Substitutions in a nanobody against a predicted Oscillospiraceae transcriptional regulator

The target was a predicted transcriptional regulator from Oscillospiraceae, possibly a single domain of the full protein. Its site was a patch of helices and adjoining loops that mixed nonpolar and charged side chains with exposed backbone.

Target sequence: MAFYKRIKDLREDSDKTQKEIADYLGTCYQYYAVYEKGKSEISFERAIMLADYYNVSLDYIAERTDNKMGMCPALSKEQSEFLNTYSRLSERDKRLISSLMNEMEQQK

Starting nanobody (VHH, 118 residues): QVQLQESGGGLVQAGGSLRLSCAASGSISSILMTGWYRQAPGKEREFVAAIFSDGSTNYADSVKGRFTISRDNAKNTVYLQMNSLKPEDTAVYYCAVYKRGPGGLGYWGQGTQVTVSS

Predicted structure:
Amino acid sequence: MAFYKRIKDLREDSDKTQKEIADYLGTCYQYYAVYEKGKSEISFERAIMLADYYNVSLDYIAERTDNKMGMCPALSKEQSEFLNTYSRLSERDKRLISSLMNEMEQQK
Amino acid sequence: QVQLQESGGGLVQAGGSLRLSCAASGSISSILMTGWYRQAPGKEREFVAAIFSDGSTNYADSVKGRFTISRDNAKNTVYLQMNSLKPEDTAVYYCAVYKRGPGGLGYWGQGTQVTVSS
């Protein structure tokens, strides 16, 4: 029987009661409580609902990754730092950087 | 985007019946669950009933046997038939939908008042 222990951690980290999550799932508190104890298997559809609620990936709930956003391609430190800096730029500056990169590539 | 419109609330004597309607419009093809929730004055909003895309239903213990949730796919409308109403059923009733995507239950109606007199 599949047991997804991270759903308890996600709930506790969000300061939500089992009743609040059961209400979201459209079920009663007692049915939800047995999912957290591993005494009943949560359905795939309800696991998707929980992923949507907590804004995490299904891979994270299934313990296929420790990254809440899911499995990511391996990136160098340089690549990761570039993307982090880029993501913080204004939309105007993102367009400027993209235009510069395109111009530089074409001059080769 | 999903827009939800509740209707059918009102004043009814204890033992009476009402049928609530929740009409959905907009991006409705991916709705996976429609639920009814209620909030009495001074209390937290609570689950009442839900119907899933596969037709299965769940009910809060306090309403089992008295309330029936159903769906008319041709009208994109979910109904809550409320029989044997009690004064403790007095609340604002909200419908809400879940569709896949970040945010969970992100679509709620404005609510409809149900008042059950003794």
């Amino acid at each position: 029987m599949a047991f997804y222990k991270r759903i308890k951690d996600l709930r506790e980290d969000s300061d939500k009661t089992q009743k609040e999550i059961a209400d979201y799932l459209g079920t009663c508190y007692q049915y939800y409580a047995v999912y957290e104890k591993g005494k009943s298997e949560i359905s795939f559809e309800r696991a998707i609902m929980l992923a949507d609620y907590y804004n995490v990936s299904l891979d994270y709930i299934a313990e296929r990754t420790d990254n809440k956003m899911g499995m990511c391609p391996a990136l160098s430190k340089e690549q990761s730092e570039f993307l982090n800096t880029y993501s913080r730029l204004s939309e105007r500056d993102k367009r400027l950087i993209s235009s510069l990169m395109n111009e530089m590539e074409q001059q080769k | 985007q999903v827009q939800l419109q509740e209707s059918g609330g009102g004043l009814v004597q204890a033992g009476g019946s009402l049928r609530l309607s929740c009409a959905a419009s907009g991006s409705i093809s991916s709705i996976l669950m429609t639920g009814w929730y209620r909030q009495a004055p001074g209390k937290e909003r609570e689950f009442v009933a839900a119907i899933f895309s596969d037709g299965s239903t769940n009910y809060a213990d306090s309403v089992k046997g008295r309330f029936t949730i159903s769906r008319d796919n041709a009208k994109n409308t979910v109904y809550l038939q409320m029989n044997s109403l009690k004064p403790e059923d007095t609340a604002v009733y909200y419908c809400a939908v879940y569709k896949r995507g970040p945010g969970g239950l992100g679509y709620w109606g404005q609510g409809t008042q149900v008042t059950v007199s003794s």

Residues are numbered sequentially along each chain, not by an antibody scheme. All structures, and all judgments of whether binding rose, fell or held, were computed rather than measured.

In the starting model, the binder's framework residues Tyr37 and Phe47, with Ala50 and Asn58 of CDR2, covered target Asp23, Gly26 and Thr27. Met33 of CDR1 lay against target Gly26 and Met49. In CDR3, Tyr98 met target Tyr24, Met49 and Asp52, Arg100 formed a salt bridge with target Glu45, and the loop's backbone hydrogen-bonded to target Asp52.

1. With G104A installed in CDR3, the nanobody was predicted to be a superior binder. Gly104 had only grazed target Tyr24, Asp52 and Tyr53, whereas alanine rested against both tyrosines. Its methyl group probably filled a small space beside the aromatic rings. Other contacts shifted too, with binder Leu32 replacing Met33 and Tyr98 against target Met49. The substitution was carried forward.

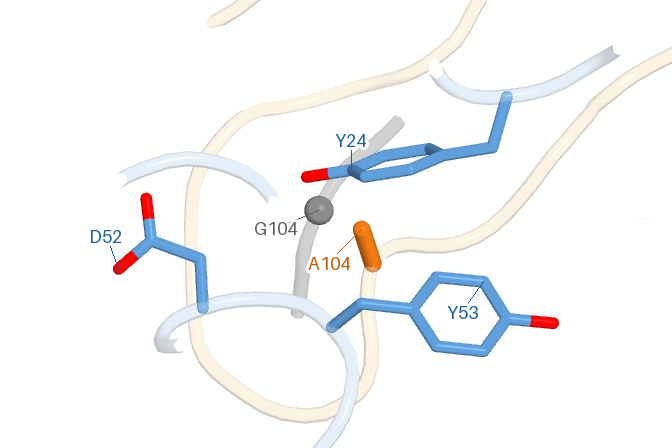
G104A beside target Tyr24, Asp52 and Tyr53, with the old residue in gray, the new one in orange and the target's residues in blue. Here and below, any dashes link polar atoms that lie close in one sampled model; the text follows the consensus of the predictions, so the two can differ.

2. A104W likely disfavored complex formation, and by a wide margin. Alanine had fitted against target Tyr24 and Tyr53, but with tryptophan the binder could not be placed reliably on the target. The indole was presumably too large for a space that suited a methyl group. Ala104 stayed.

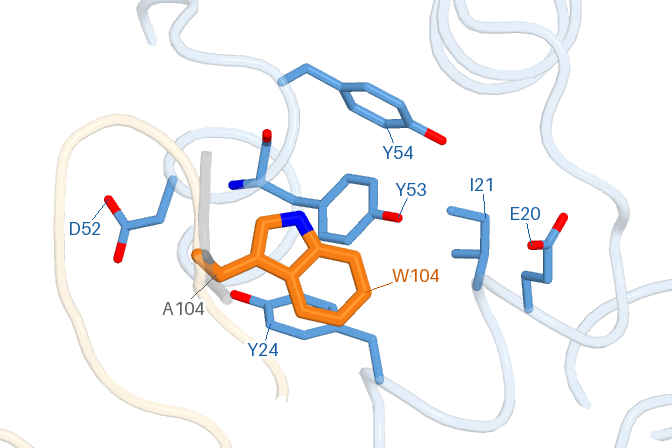
A104W overlaid on the earlier design's pose, among target residues including Tyr24, Asp52 and Tyr53.

3. Taking on G101L, P102Y and G103N in CDR3 resulted in a large loss of predicted binding. Binder Pro102 had leaned on target Asn55, and Gly103 had made a main-chain hydrogen bond with target Asp52, which Gly101 skimmed. No dependable complex emerged, and the variant was dropped. Glycine and proline favor unusual backbone shapes, so replacing them together may have distorted the turn.

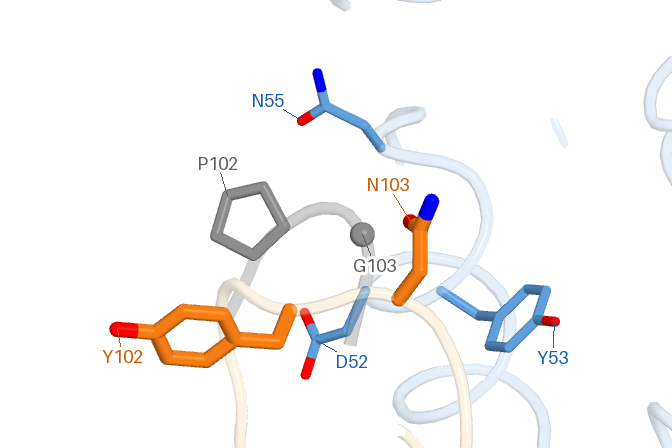
P102Y and G103N overlaid on the earlier design's pose, near target Asp52, Tyr53 and Asn55.

4. Given M33I in CDR1 with Y98I and A104D in CDR3, modelled binding dropped sharply. Binder Tyr98 and Ala104 had both lain against target Tyr24, while Met33 made only glancing contact. The variant had no trustworthy placement and was set aside. Losing a ring and putting a charge beside the target's tyrosines were both plausible costs, but they could not be separated.

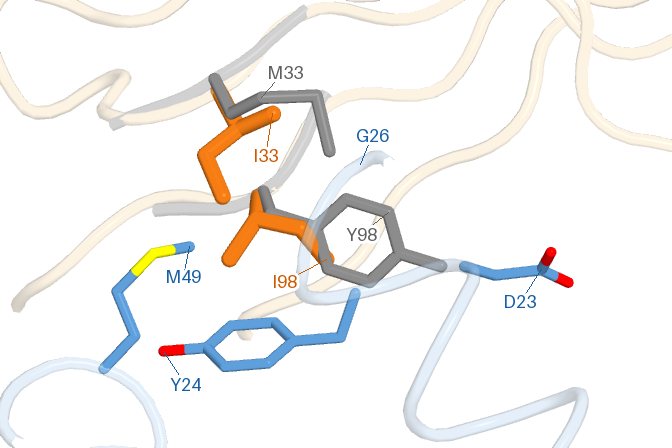
Y98I and M33I overlaid on the earlier design's pose, with target Asp23, Tyr24, Gly26 and Met49.

5. With L32T in CDR1 and F52Y in CDR2, the design proved a better binder in the prediction. Thr32 gave up the leucine's contacts with target Tyr24 and Met49. Binder Tyr52 kept the phenylalanine's contact with target Met49 and added hydrogen bonds to the backbone of target Leu25 and Gly26. A hydroxyl suited that exposed backbone chemically, although neither substitution was tested alone. Both were retained.

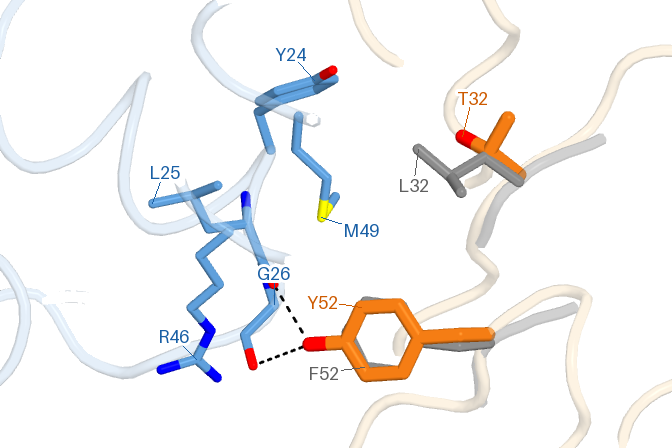
F52Y and L32T with target Tyr24, Leu25, Gly26, Arg46 and Met49.

6. D54L in CDR2, together with L105K and G106S in CDR3, likely favored complex formation. None of the new residues contacted the target steadily, and of the old ones only Leu105 had brushed it, at Lys16. The benefit may have been indirect: binder Tyr52 gained contact with target Leu25 and a hydrogen bond to target Arg46, while binder Ser56 bonded to target Glu45. This variant became the best design so far.

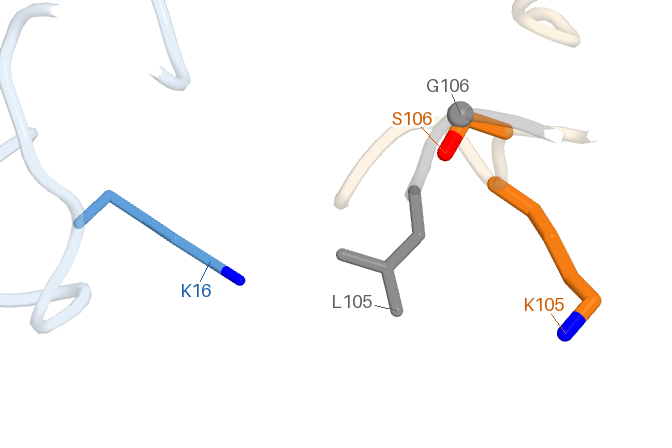
L105K and G106S near target Lys16.

7. When the binder took on Y98V, R100T and G101A in CDR3, the computed result was a severe loss of binding. Tyr98 had covered target Asp23 and Tyr24, Arg100 had lain along target Asp52, and Gly101 had sat at the fringe. The variant's position was too uncertain to interpret, though its shorter side chains at 98 and 100 may have covered less surface. It was not kept.

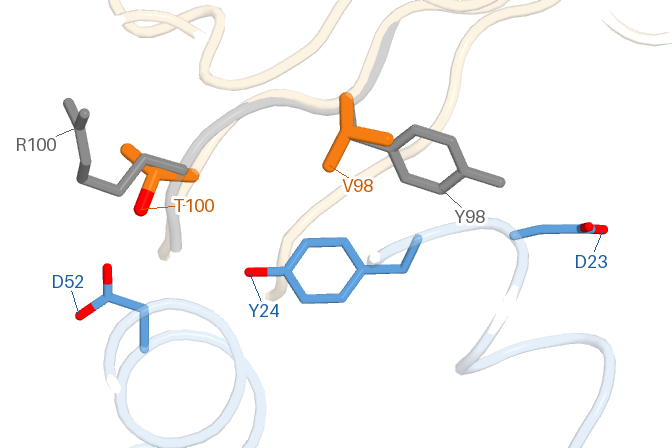
Y98V and R100T overlaid on the earlier design's pose, with target Asp23, Tyr24 and Asp52.

8. Predicted binding, given Y52F and S56G in CDR2 and R100L in CDR3, fell steeply. The substitutions removed the hydroxyls of binder Tyr52, which had bonded to target Leu25, Gly26 and Arg46, and binder Ser56, which had bonded to target Glu45. They also took a positive charge from beside target Asp52. Any of these could have mattered, since no reliable complex was obtained. None was adopted.

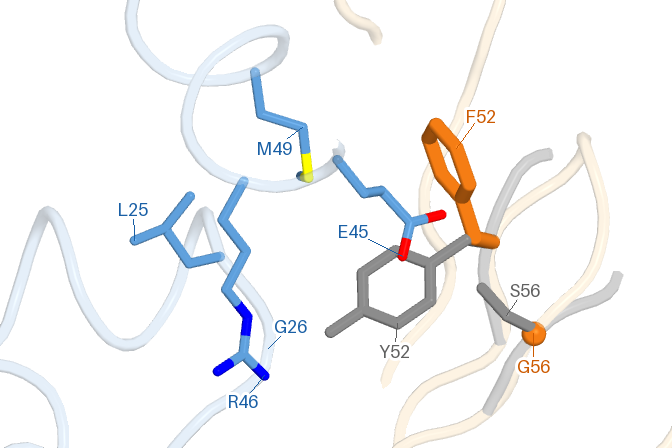
Y52F and S56G overlaid on the earlier design's pose, with target Leu25, Gly26, Glu45, Arg46 and Met49.

9. With A104I installed in CDR3, the nanobody was modelled as an inferior binder. Isoleucine kept alanine's contacts with target Tyr24 and Tyr53 and also reached Asp52, but the main-chain hydrogen bond between binder Gly103 and target Tyr53 disappeared. The branched side chain probably propped the loop away, costing more than the added contact returned. Alanine remained.

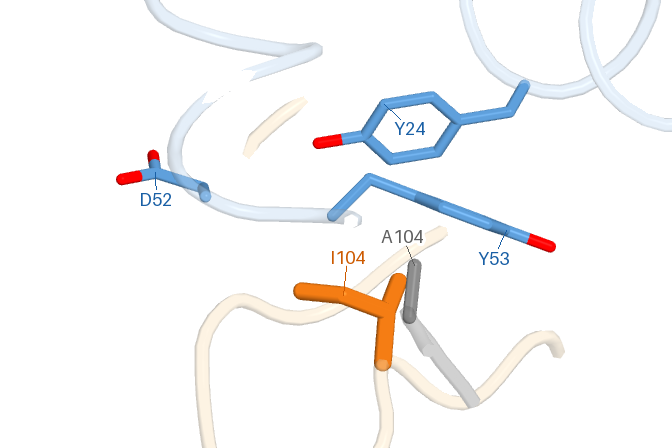
A104I beside target Tyr24, Asp52 and Tyr53.

10. Y52G in CDR2, with Y98V and P102N in CDR3, likely disfavored complex formation strongly. Binder Gly52 lost the tyrosine's hydrogen bonds and nonpolar contacts and merely skimmed target Glu45. Val98 touched target Tyr24 and Met49 but left Asp23. Asn102 added a hydrogen bond to target Asn55, which apparently could not compensate, especially as binder Ser56 and Gly103 lost theirs. The variant was discarded.

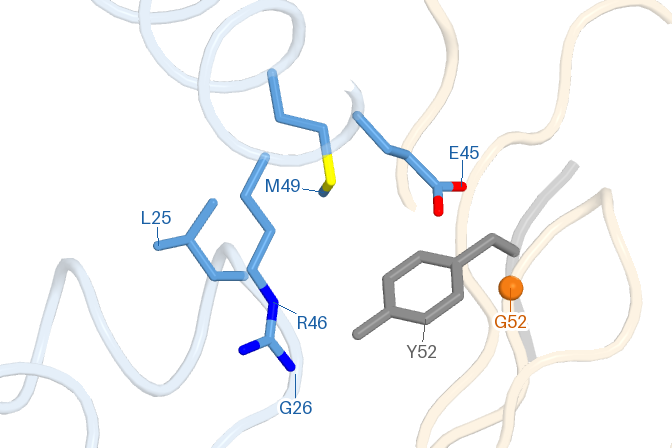
Y52G with target Leu25, Gly26, Glu45, Arg46 and Met49.

11. Taking on Y98D alone brought a large loss of expected binding. The CDR3 tyrosine had rested on target Asp23 and Tyr24, and without it the model found no convincing arrangement. Aspartate offered no ring and would have put a negative charge near target Asp23, either of which could explain the result. Tyr98 was kept.

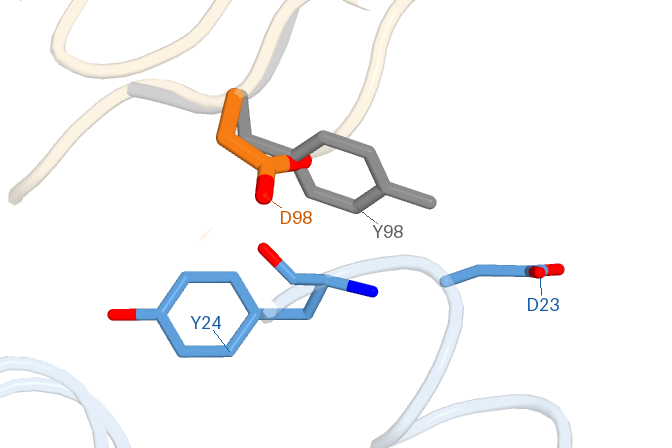
Y98D overlaid on the earlier design's pose, beside target Asp23 and Tyr24.

12. Given Y52E in CDR2 with Y98T and G101K in CDR3, computed binding dropped far below that of the best design so far. Binder Glu52 formed a salt bridge with target Arg46 but surrendered the tyrosine's hold on Leu25, Gly26 and Met49. Binder Thr98 bonded to the backbone of target Tyr24, and the Lys101 backbone bonded to target Asp52. These polar contacts seemed a poor exchange for those of the tyrosines, and the variant was rejected.

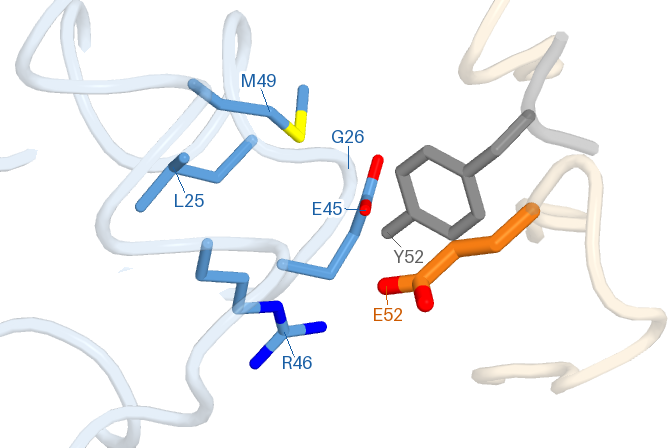
Y52E with target Leu25, Gly26, Glu45, Arg46 and Met49.

13. With Y98E and G101L in CDR3, the design was predicted to be a much poorer binder. It could not be positioned with any certainty and was not kept. Glutamate replaced the ring that had met target Asp23 and Tyr24, perhaps repeating the problem of Y98D. Leucine may also have crowded the spot where Gly101 had grazed target Asp52 and Tyr53.

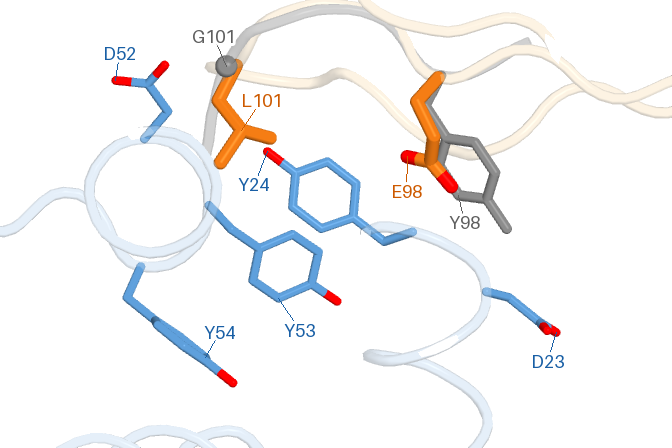
G101L and Y98E overlaid on the earlier design's pose, with target Asp23, Tyr24, Asp52, Tyr53 and Tyr54.

14. Y52S in CDR2 and A104D in CDR3 likely hindered complex formation greatly. Binder Ser52 bonded to target Glu45 but reproduced none of the tyrosine's contacts, suggesting that a hydroxyl needed the ring's reach. Binder Asp104 lost alanine's fit against target Tyr24 and Tyr53, keeping only faint contact with Tyr53 and Lys16. Neither substitution went forward.

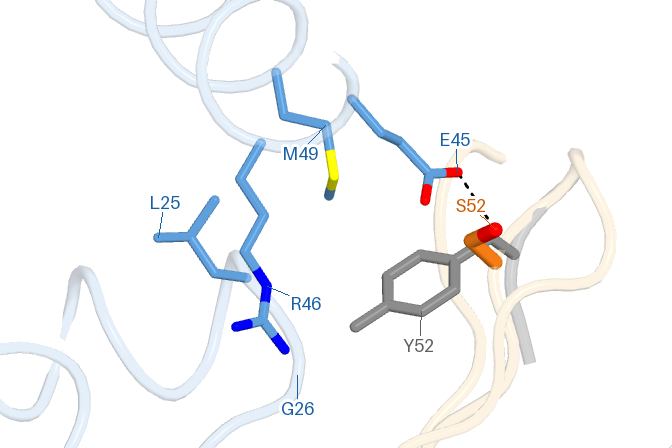
Y52S with target Leu25, Gly26, Glu45, Arg46 and Met49.

15. When the binder took on Y52F in CDR2 and Y98T in CDR3, the result was a predicted loss of binding. Phe52 lay against target Glu45 and Met49 without the tyrosine's hydrogen bonds. Thr98 left target Asp23 but met Tyr24 and Met49, bonding to the Tyr24 backbone. The variant was dropped, though its loss was milder than that of variant 8, which suggested that Y52F alone did not account for that earlier result.

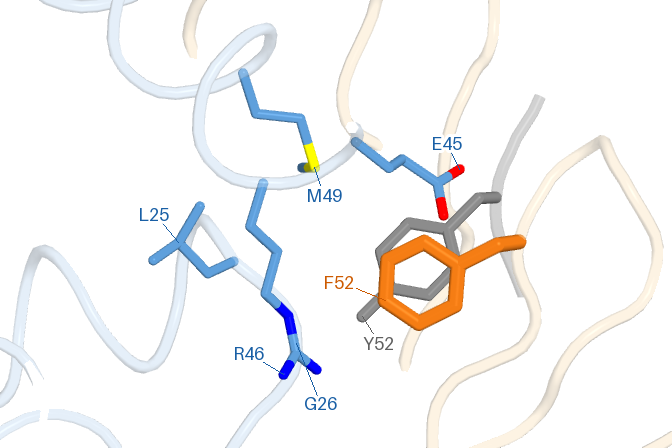
Y52F with target Leu25, Gly26, Glu45, Arg46 and Met49.

16. Modelled binding, given T32R in CDR1, Y52M in CDR2 and A104F in CDR3, fell heavily. Binder Arg32 reached further than threonine, meeting target Met49 and forming a salt bridge with target Asp52. Binder Met52 touched target Glu45 and Met49 but made no hydrogen bonds, while Phe104 had the same partners as alanine. The missing bonds or the extra bulk may have outweighed the salt bridge. Nothing was carried forward.

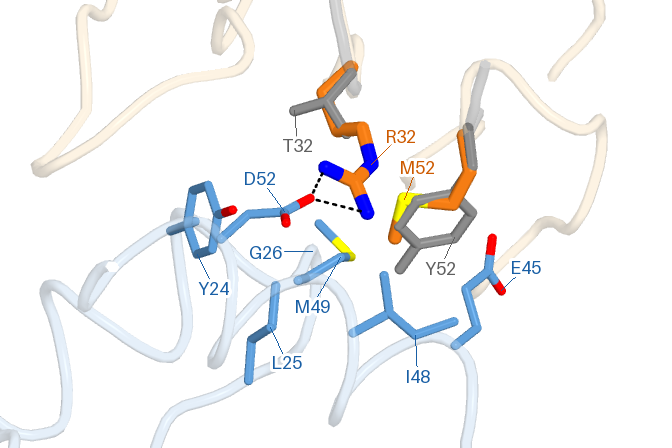
Y52M and T32R among target residues including Leu25, Gly26, Glu45, Met49 and Asp52.

17. With Y98K installed in CDR3, the nanobody was computed to be a far weaker binder. Lysine lay along target Tyr24 and Met49 but lost the tyrosine's contact with Asp23, and the salt bridge from framework Arg45 to target Asp23 also disappeared. Since both charges had now fared badly here, loss of the neutral ring was a likelier common cause than repulsion. Tyrosine stayed.

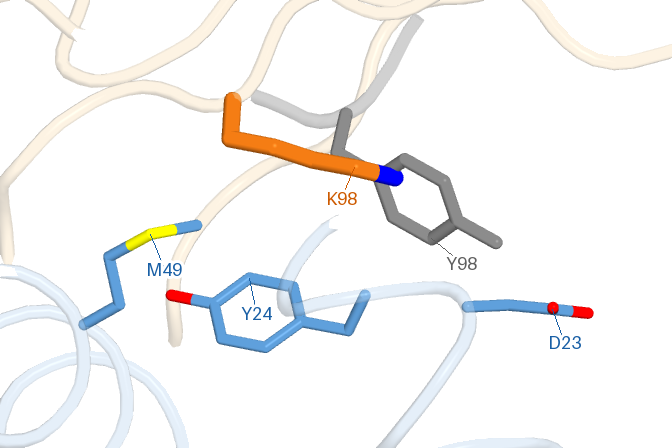
Y98K beside target Asp23, Tyr24 and Met49.

18. Y98F, P102S and G103Y in CDR3 likely disfavored complex formation. Phe98 preserved the contacts with target Asp23 and Tyr24, while Ser102 lost proline's close fit against target Asn55. Tyr103 kept the main-chain bond to target Tyr53 and spread over target Ser14, Tyr53 and Tyr54. The contacts did not clearly explain the decline, although the turn may have been less favorable without proline and glycine. The variant was not adopted.

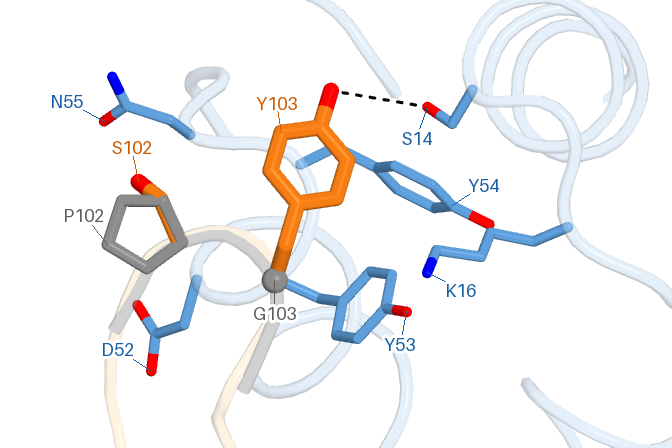
G103Y and P102S among target residues including Ser14, Tyr53, Tyr54 and Asn55.

The best design overall was variant 6, carrying L32T, F52Y, D54L, G104A, L105K and G106S. It was predicted to bind far better than the starting nanobody, with moderate confidence in the modelled interface.

Final sequence: QVQLQESGGGLVQAGGSLRLSCAASGSISSITMTGWYRQAPGKEREFVAAIYSLGSTNYADSVKGRFTISRDNAKNTVYLQMNSLKPEDTAVYYCAVYKRGPGAKSYWGQGTQVTVSS

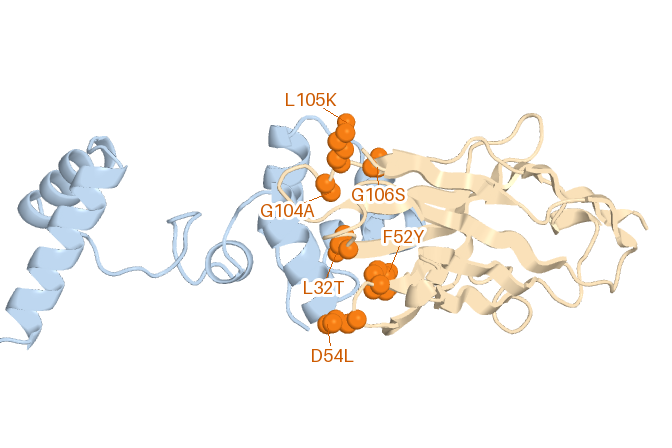
The whole final complex, with the target in pale blue, the binder in pale orange and the side chains that differ from the start as orange spheres.

The predictions favored a binder with tyrosines at positions 52 and 98 and alanine at 104. Binder Tyr52 combined a ring against target Leu25 and Met49 with hydrogen bonds to the target's backbone and Arg46. Every variant that replaced it fared worse, though always alongside other substitutions. Position 98 appeared to need a neutral aromatic ring over target Asp23 and Tyr24. Position 104 suited a small nonpolar side chain against target Tyr24 and Tyr53, with alanine outperforming glycine, isoleucine and tryptophan in direct comparisons.

Around these positions, the favored design kept its Gly101-Pro102-Gly103 turn against target Tyr53 and Asn55, Arg100 beside target Asp52, and Ser56 bonded to target Glu45. Binder Met33, Tyr37, Arg45, Phe47 and Asn58 covered the target from Lys19 to Thr27. The predictions argued against charge at binder position 98, bulk or acidity at 104, nonaromatic residues at 52, and rebuilding the CDR3 turn. New salt bridges and hydrogen bonds did not rescue any variant that gave up either tyrosine.